Q: What surface of the target does this binder cover?

A: The target is a DUF5615 domain-containing protein from Azospirillum. The binder, a helical minibinder of 94 residues, lies across its N-terminal strand, a proline-containing loop and a neighbouring helix, a largely hydrophobic patch with charged edges. All structures and binding effects here are computed, not measured.

Q: Here is the target sequence: MFFLLDENVAKCCAEPTPVYTAQRSIHVEGLGPQAPDLDIFRFVLAAGCILVTKDGDDFESIMREWGEPVPMVVFPGATRAAEQRSLLLRAAAIIEDEVRQAPVRQFTFDGDGTLVSYDF

And here is the starting binder, our first incumbent: NEEEDEREAEELYRELMRLIQLFLARLYRGSRWGGGGREEDRELKRRIQDKVDEAYERVRSGRLSEENRLLLQNVADAAERILYRAERRRERRQ

In silico complex, binder last:
């Protein structure tokens, strides 16, 4: 499963790991730095990847208006860079299994760092 | 030898990541602007699938470290899923 990392996600989340595959939106030709959220959303929808962001509310609004959700992982706003990577390392396999077996899921982390699925 | 096998696996990982990035960029351009080079897309898809097949062969060989085995398995799985979803979405948009 492929994670697309929004610009506000720590760059260390894109470092190679045996646990998950990811790429930063700023490195995708056609998106690049400061890509509008709508363009990032359309890319995720077209490519069938999983969006990772700190701006869940912005993408939730887009999904409501567009009428078609994408799988998304939202870091709580105070999550530090090293914690972001640690959370993905722990949760990636669970997220990939959930996305594979269910239509579309959104995920975040509670105060203890436990993965939580949610609807909006 | 083992060092060569590991080096070749790391090179294959980087090549698959590069091909995935190229394919995703083309999917985005196609969805935004319409059209595009269908022959180039078919060739890119074929090349990705060839590298995926090679990755699985190397994974099954038992000759790689656990780290490189998982790197190749994960990137190959990601590539296949991207190709599969792209094909389904294109068919529905027709």
């Amino acid at each position: 499963m492929f994670f697309l990392l929004d610009e506000n996600v720590a760059k260390c989340c894109a470092e190679p790991t045996p646990v998950y595959t990811a790429q930063r939106s700023i490195h995708v030709e056609g998106l690049g730095p400061q890509a509008p959220d709508l363009d990032i959303f359309r890319f995720v929808l077209a490519a069938g990847c999983i969006l990772v962001t700190k701006d869940g509310d912005d993408f939730e609004s887009i999904m409501r208006e567009w009428g078609e959700p994408v799988p998304m992982v939202v870091f709580p706003g105070a999550t530090r860079a090293a914690e972001q990577r640690s959370l993905l390392l722990r949760a990636a396999a669970i997220i990939e299994d959930e996305v594979r077996q269910a239509p579309v899921r959104q995920f975040t982390f509670d105060g203890d760092g436990t993965l939580v699925s949610y609807d909006f | 030898n083992e060092e060569e096998d590991e080096r070749e696996a790391e090179e294959l990982y980087r090549e698959l990541m590069r091909l995935i990035q190229l394919f995703l960029a083309r999917l985005y351009r196609g969805s935004r602007w319409g059209g595009g080079g269908r022959e180039e897309d078919r060739e890119l898809k074929r090349r990705i699938q060839d590298k995926v097949d090679e990755a699985y062969e190397r994974v099954r060989s038992g000759r790689l470290s656990e780290e490189n085995r998982l790197l190749l398995q994960n990137v190959a799985d990601a590539a296949e899923r991207i190709l599969y979803r792209a094909e389904r979405r294109r068919e529905r948009r027709q």

I'm tempted to drop Arg29His, in binder helix 1, from the panel. Would I miss a better binder?

A: No, predicted binding declines. Binder Arg29 forms a salt bridge with the target's Glu29, whereas the mutant cannot be placed reliably on the target. Histidine is shorter and mostly uncharged, so it probably cannot maintain that pairing.

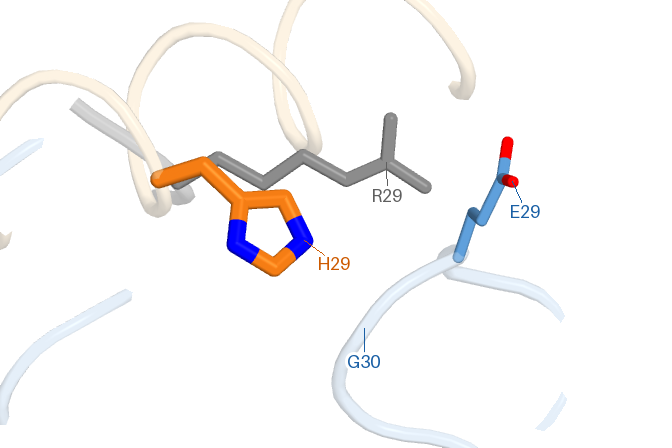
Arg29His is shown with the old side chain in gray, the new one in orange, and target residues Glu29 and Gly30 in blue. In every panel, a dashed line is a polar contact in that particular model; some don't hold up in repeat predictions, and the text doesn't count them.

Q: Summarise what Ala78Gly, in helix 3, does to binding.

A: Predicted binding is reduced. Ala78 rests against the target's Met1 and Thr21, and with glycine no dependable complex emerges. Removing the methyl group may both leave a gap and loosen the helix.

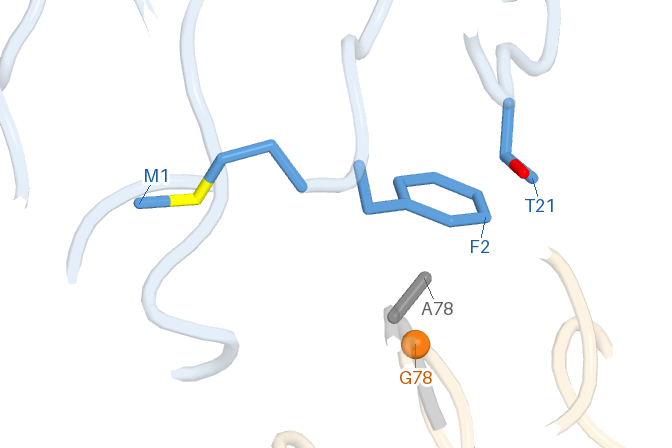
Ala78Gly is shown beside target Met1, Phe2 and Thr21.

Q: Suppose Val75Glu is introduced into the same helix. What happens?

A: Binding is expected to weaken. Val75 only grazes the target's Thr21, and the mutant's position on the target is uncertain. So slight a contact explains little, though a charge may be costly this close to the interface.

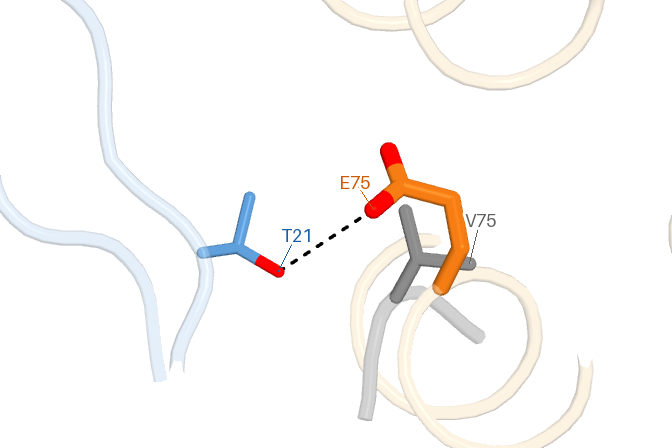
Val75Glu is shown near target Thr21.

Q: Would I miss a better binder by skipping Ala78Ser?

A: Yes, keep it: predicted binding is far better, and this mutant becomes the incumbent. Serine stays against the target's Thr21 and adds a hydrogen bond to it. A small side chain able to pair with that threonine seems to suit the site, which also fits the glycine result.

Other contacts shift too. Binder Asn74 moves its hydrogen bond from the backbone of target Pro18 to that of Thr17, and binder Arg32 settles against target Arg42. The binder's Arg29 loses its salt bridge, and its Glu67 eases away from target Pro18.

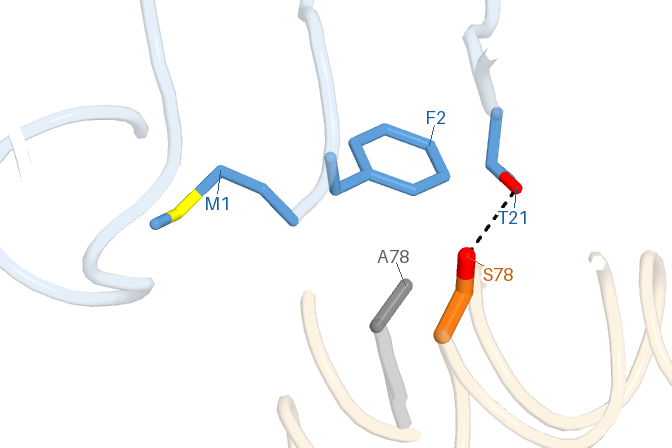
Ala78Ser is shown with target Met1, Phe2 and Thr21.

Q: What is the consequence of Tyr28Phe, in helix 1?

A: Greatly reduced binding, by prediction. Tyr28 lies against the target's Arg42 and Phe43, while the mutant has no trustworthy bound arrangement. Only the hydroxyl is removed, which suggests that it matters, but it has no modelled hydrogen bond to explain so large a loss.

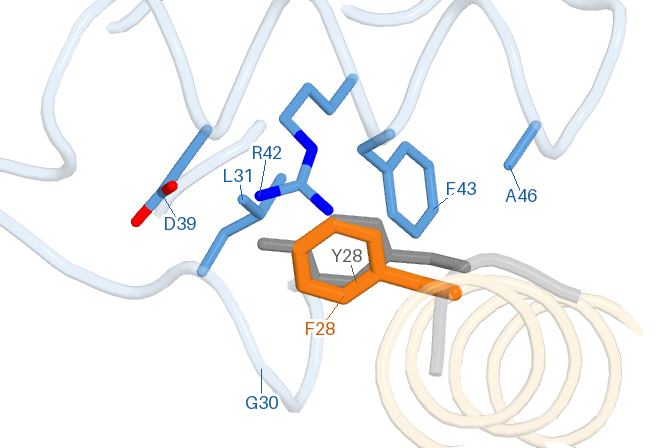
Tyr28Phe is shown among target residues including Asp39, Arg42 and Phe43.

Q: What if Ser31Thr in helix 1 and Leu71Arg in helix 3 go in together?

A: Binding is predicted to weaken sharply. Ser31 just brushes the target's Ala46, and threonine makes fuller contact. Arg71 touches target Pro16, Thr17 and Pro18, as leucine does. Elsewhere, binder Leu27 and Arg32 lose their packing against target Ala47 and Arg42 respectively, and binder Asn74 loses its bond to target Thr17. A charge may suit the prolines poorly, but neither mutation is tested alone.

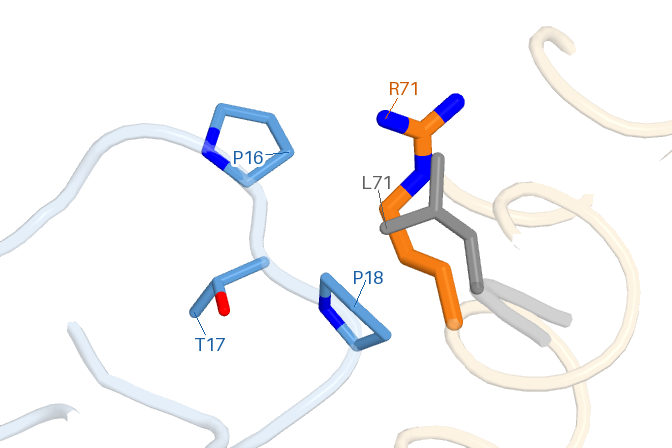
Leu71Arg is shown against target Pro16, Thr17 and Pro18.

Q: If I leave out Arg29Lys, do I lose an improvement?

A: No, predicted binding is about the same, and the incumbent stays. Its Arg29 has no lasting contact, while lysine restores the salt bridge to the target's Glu29. That pairing apparently adds little in this background.

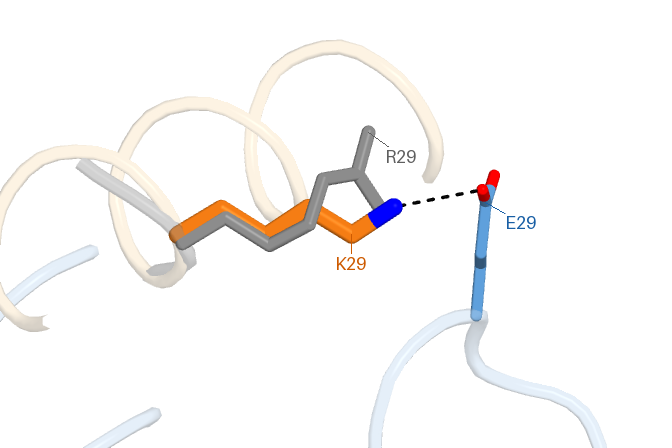
Arg29Lys is shown with target Glu29.

Q: Sum up the mutant carrying Leu70Phe and Leu71Ser in helix 3.

A: Modelled binding is much weaker. Phenylalanine keeps Leu70's contact with target Pro18, but serine hardly reaches the target's Pro16, Thr17 and Pro18, which Leu71 covers. Binder Met17 gains contact with target Phe2, while binder Arg89 loses its hydrogen bond to the backbone of target Leu45. Uncovering the loop is a plausible cause, although the bulkier Phe70 may contribute.

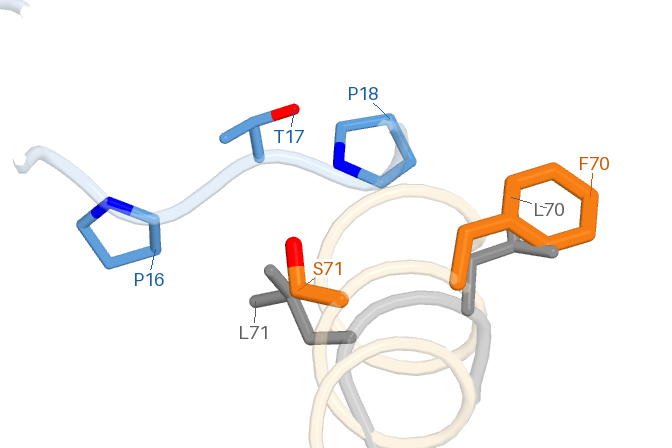
Leu71Ser and Leu70Phe are shown beside target Pro16, Thr17 and Pro18.

Q: Suppose helix 1 takes both Tyr13Phe and Tyr28His. How does binding respond?

A: It is expected to fall steeply. Tyr13 leans on the target's Pro16, and Tyr28 on its Arg42 and Phe43; the mutant yields no reliable complex to compare. The loss echoes Tyr28Phe, but it cannot be assigned to position 28 alone.

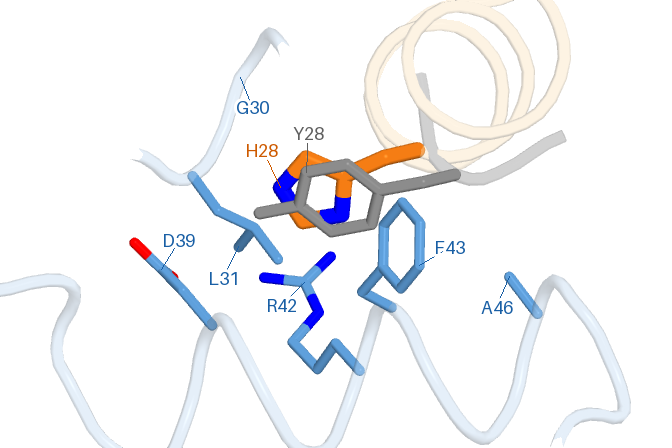
Tyr28His is shown with target residues including Leu31, Arg42 and Phe43.

Q: I'm inclined to set aside Arg29Ile with Arg89Tyr. Would that cost me a better binder?

A: No, computed binding is far worse. Arg89, late in helix 3, hydrogen-bonds to the backbone of target Leu45, while binder Arg29 has no stable partner. The mutant's placement is unresolved. Losing that bond, or the positive charges, could be responsible, and the two mutations' effects cannot be separated.

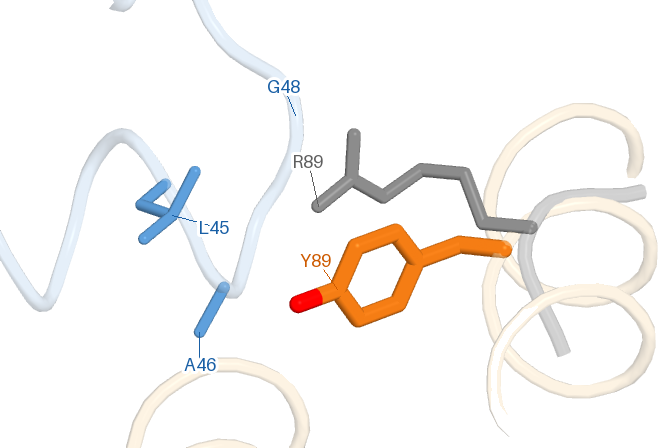
Arg89Tyr is shown near target Leu45, Ala46 and Gly48, with the mutant laid onto the earlier design's pose.

Q: In brief, what does Leu24Met in helix 1 do?

A: It enhances predicted binding and joins Ala78Ser in the incumbent. Leu24 sits among the target's Phe2, Phe43 and Ala47. Methionine keeps those contacts and also reaches target Cys49, so its longer, flexible chain probably fills this hydrophobic pocket better. Binder Met17 and Tyr28 gain contact with target Phe2 and Gly30 respectively. Binder Asn74 trades its bonds to the backbone of target Thr17 and Tyr20 for one to Pro18.

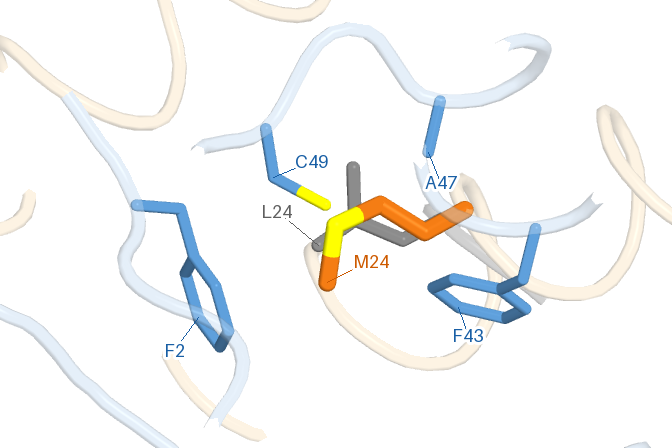
Leu24Met is shown among target Phe2, Phe43, Ala47 and Cys49.

Q: What happens if Met24Ala is combined with Ile82Lys, in helix 3?

A: Binding is predicted to weaken greatly. Met24 occupies that pocket and Ile82 also touches the target's Phe2, but the mutant finds no convincing fit. Alanine would probably leave a cavity, and lysine would bring a charge to a nonpolar surface. Either could account for the loss.

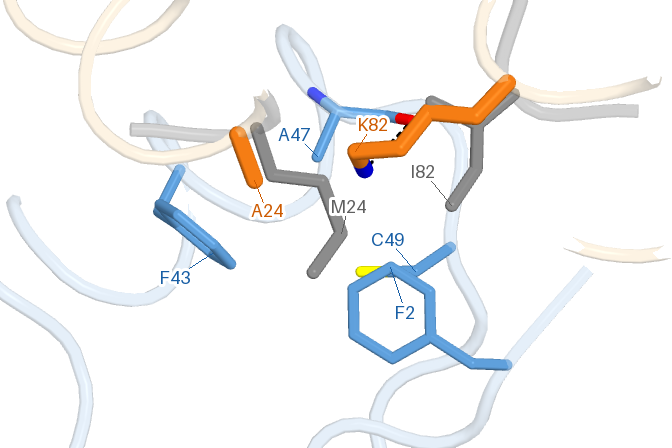
Met24Ala and Ile82Lys are shown with target Phe2, Phe43, Ala47 and Cys49.

Q: Would dropping the helix 3 pair Glu67Gln and Leu70Ile mean overlooking a gain?

A: No, modelled binding declines. Glu67 only skims the target's Pro18, and glutamine makes no persistent contact. Isoleucine still meets Pro18, but binder Leu71 loses its hold on that proline, and binder Ser78 no longer packs against target Met1. Isoleucine's branching near the backbone may disturb the fit, though the pairing leaves that unproven.

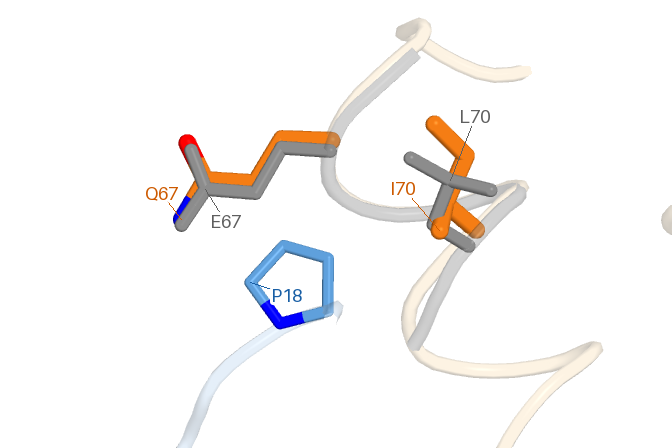
Leu70Ile and Glu67Gln are shown around target Pro18.

Q: Summarise the effect of Ala25Ser, in helix 1.

A: Predicted binding is essentially unaltered, so alanine stays. It touches the target's Glu29, and serine keeps that contact while adding a hydrogen bond to the same residue's backbone. The new bond may only repay the cost of taking the hydroxyl out of water.

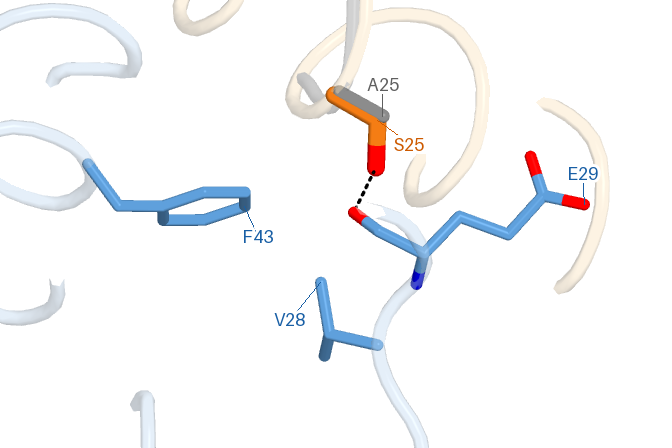
Ala25Ser is shown near target Val28, Glu29 and Phe43.

Q: Suppose Asp77Arg and Arg81Gln both enter helix 3. What follows?

A: Binding is expected to improve, and both are carried into the incumbent. Asp77 has no regular partner, whereas Arg77 forms a salt bridge with the target's Glu96. Arg81 touches target Met1 and Arg100, placing like charges close together. Glutamine keeps the Met1 contact and hydrogen-bonds to both the Met1 backbone and Glu96.

Binder Asn74 also shifts its bond back to target Thr17 and nestles against Pro18 and Val19, while binder Ser78 loses packing against target Thr21. Better charge matching probably explains the gain, but neither mutation can take sole credit.

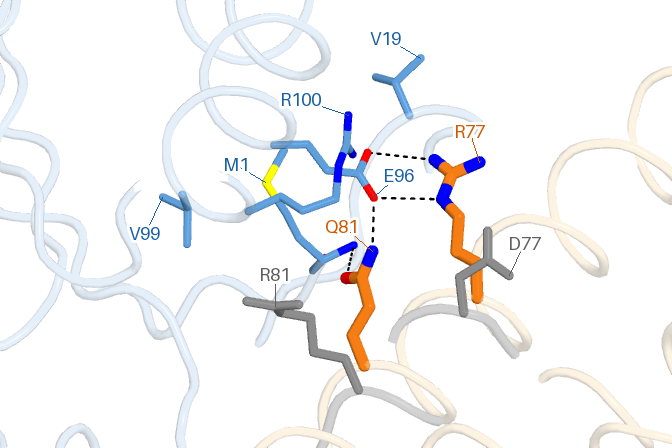
Arg81Gln and Asp77Arg are shown with target residues including Met1, Glu96 and Arg100.

Q: If I pass over Leu71Ile, am I missing a better binder?

A: No, it is predicted to bind about equally, and leucine is retained. Isoleucine keeps contact with the target's Pro16 and Thr17 but gives up Pro18. Binder Gln21 and Gln81 also lose packing against target Phe2 and Met1 respectively. A hydrophobic side chain of similar size seems sufficient here.

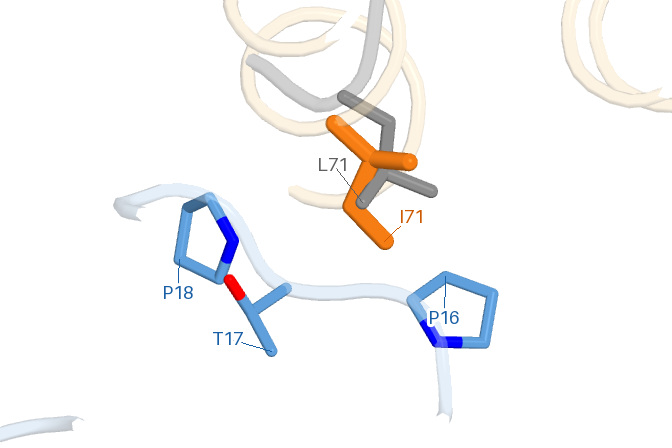
Leu71Ile is shown beside target Pro16, Thr17 and Pro18.

Q: What is the binding consequence of Tyr28Glu?

A: A large predicted reduction. Tyr28 spans the target's Gly30, Leu31, Arg42 and Phe43, while glutamate reaches only Phe43 and Ala46. Among other shifts, binder Gln21 loses its hydrogen bond to target Gln23, and binder Ser78 moves its packing from target Met1 to Thr21. Together with Tyr28Phe, this suggests that the site needs both the ring and its hydroxyl.

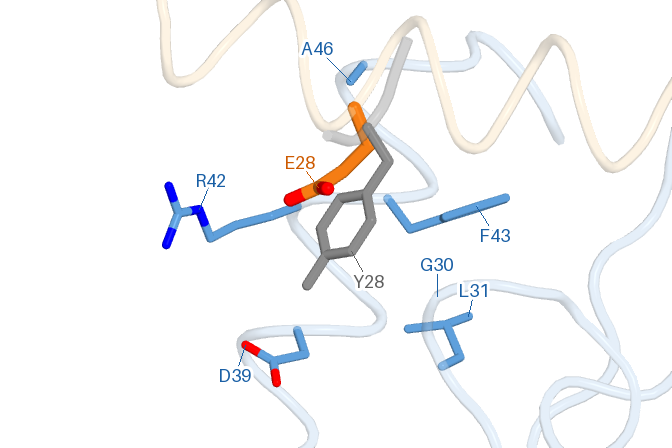
Tyr28Glu is shown among target residues including Gly30, Leu31, Arg42, Phe43 and Ala46.

Q: Which design comes out best overall?

A: The one carrying Leu24Met, Asp77Arg, Ala78Ser and Arg81Gln, which is predicted to bind far better than the starting binder.

Its sequence is: NEEEDEREAEELYRELMRLIQLFMARLYRGSRWGGGGREEDRELKRRIQDKVDEAYERVRSGRLSEENRLLLQNVARSAEQILYRAERRRERRQ

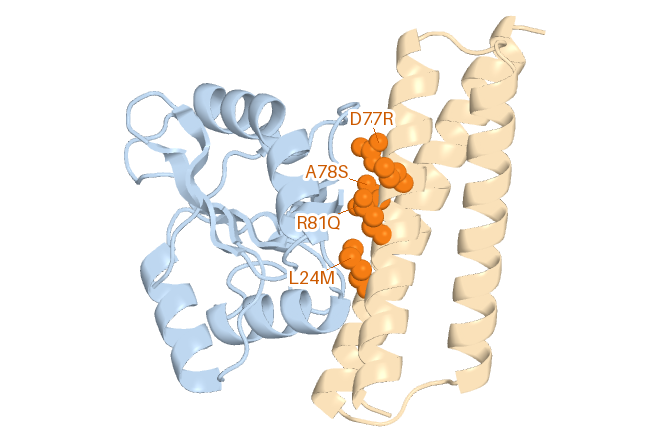
The whole final complex is shown with the target in pale blue, the binder in pale orange, and side chains that differ from the start as orange spheres.

Q: So what does this target want from a binder?

A: On helix 1, the predictions favor a long, flexible hydrophobic side chain at position 24, with methionine reaching the target's Phe2, Phe43, Ala47 and Cys49. They also favor tyrosine at 28, against target Arg42 and Phe43. Arginine or lysine serves at binder position 29, near target Glu29.

On helix 3, they favor a small hydrogen-bonding residue, serine, at 78 opposite target Thr21, and leucine or isoleucine at 71 over the proline-containing loop, with Leu70 kept alongside. Arg77 and Gln81 together suit the target's Met1 and Glu96 and avoid the close approach of like charges at its Arg100.

The predictions argue against replacing binder Tyr28, even with phenylalanine, and against histidine at 29, glutamate at 75 or glycine at 78. Less certainly, because the evidence comes from paired mutations, they discourage shrinking positions 24 or 71, putting a charge at 71 or 82, and giving up Arg89. An extra hydrogen bond or salt bridge does not by itself ensure better predicted binding, as Ala25Ser and Arg29Lys show.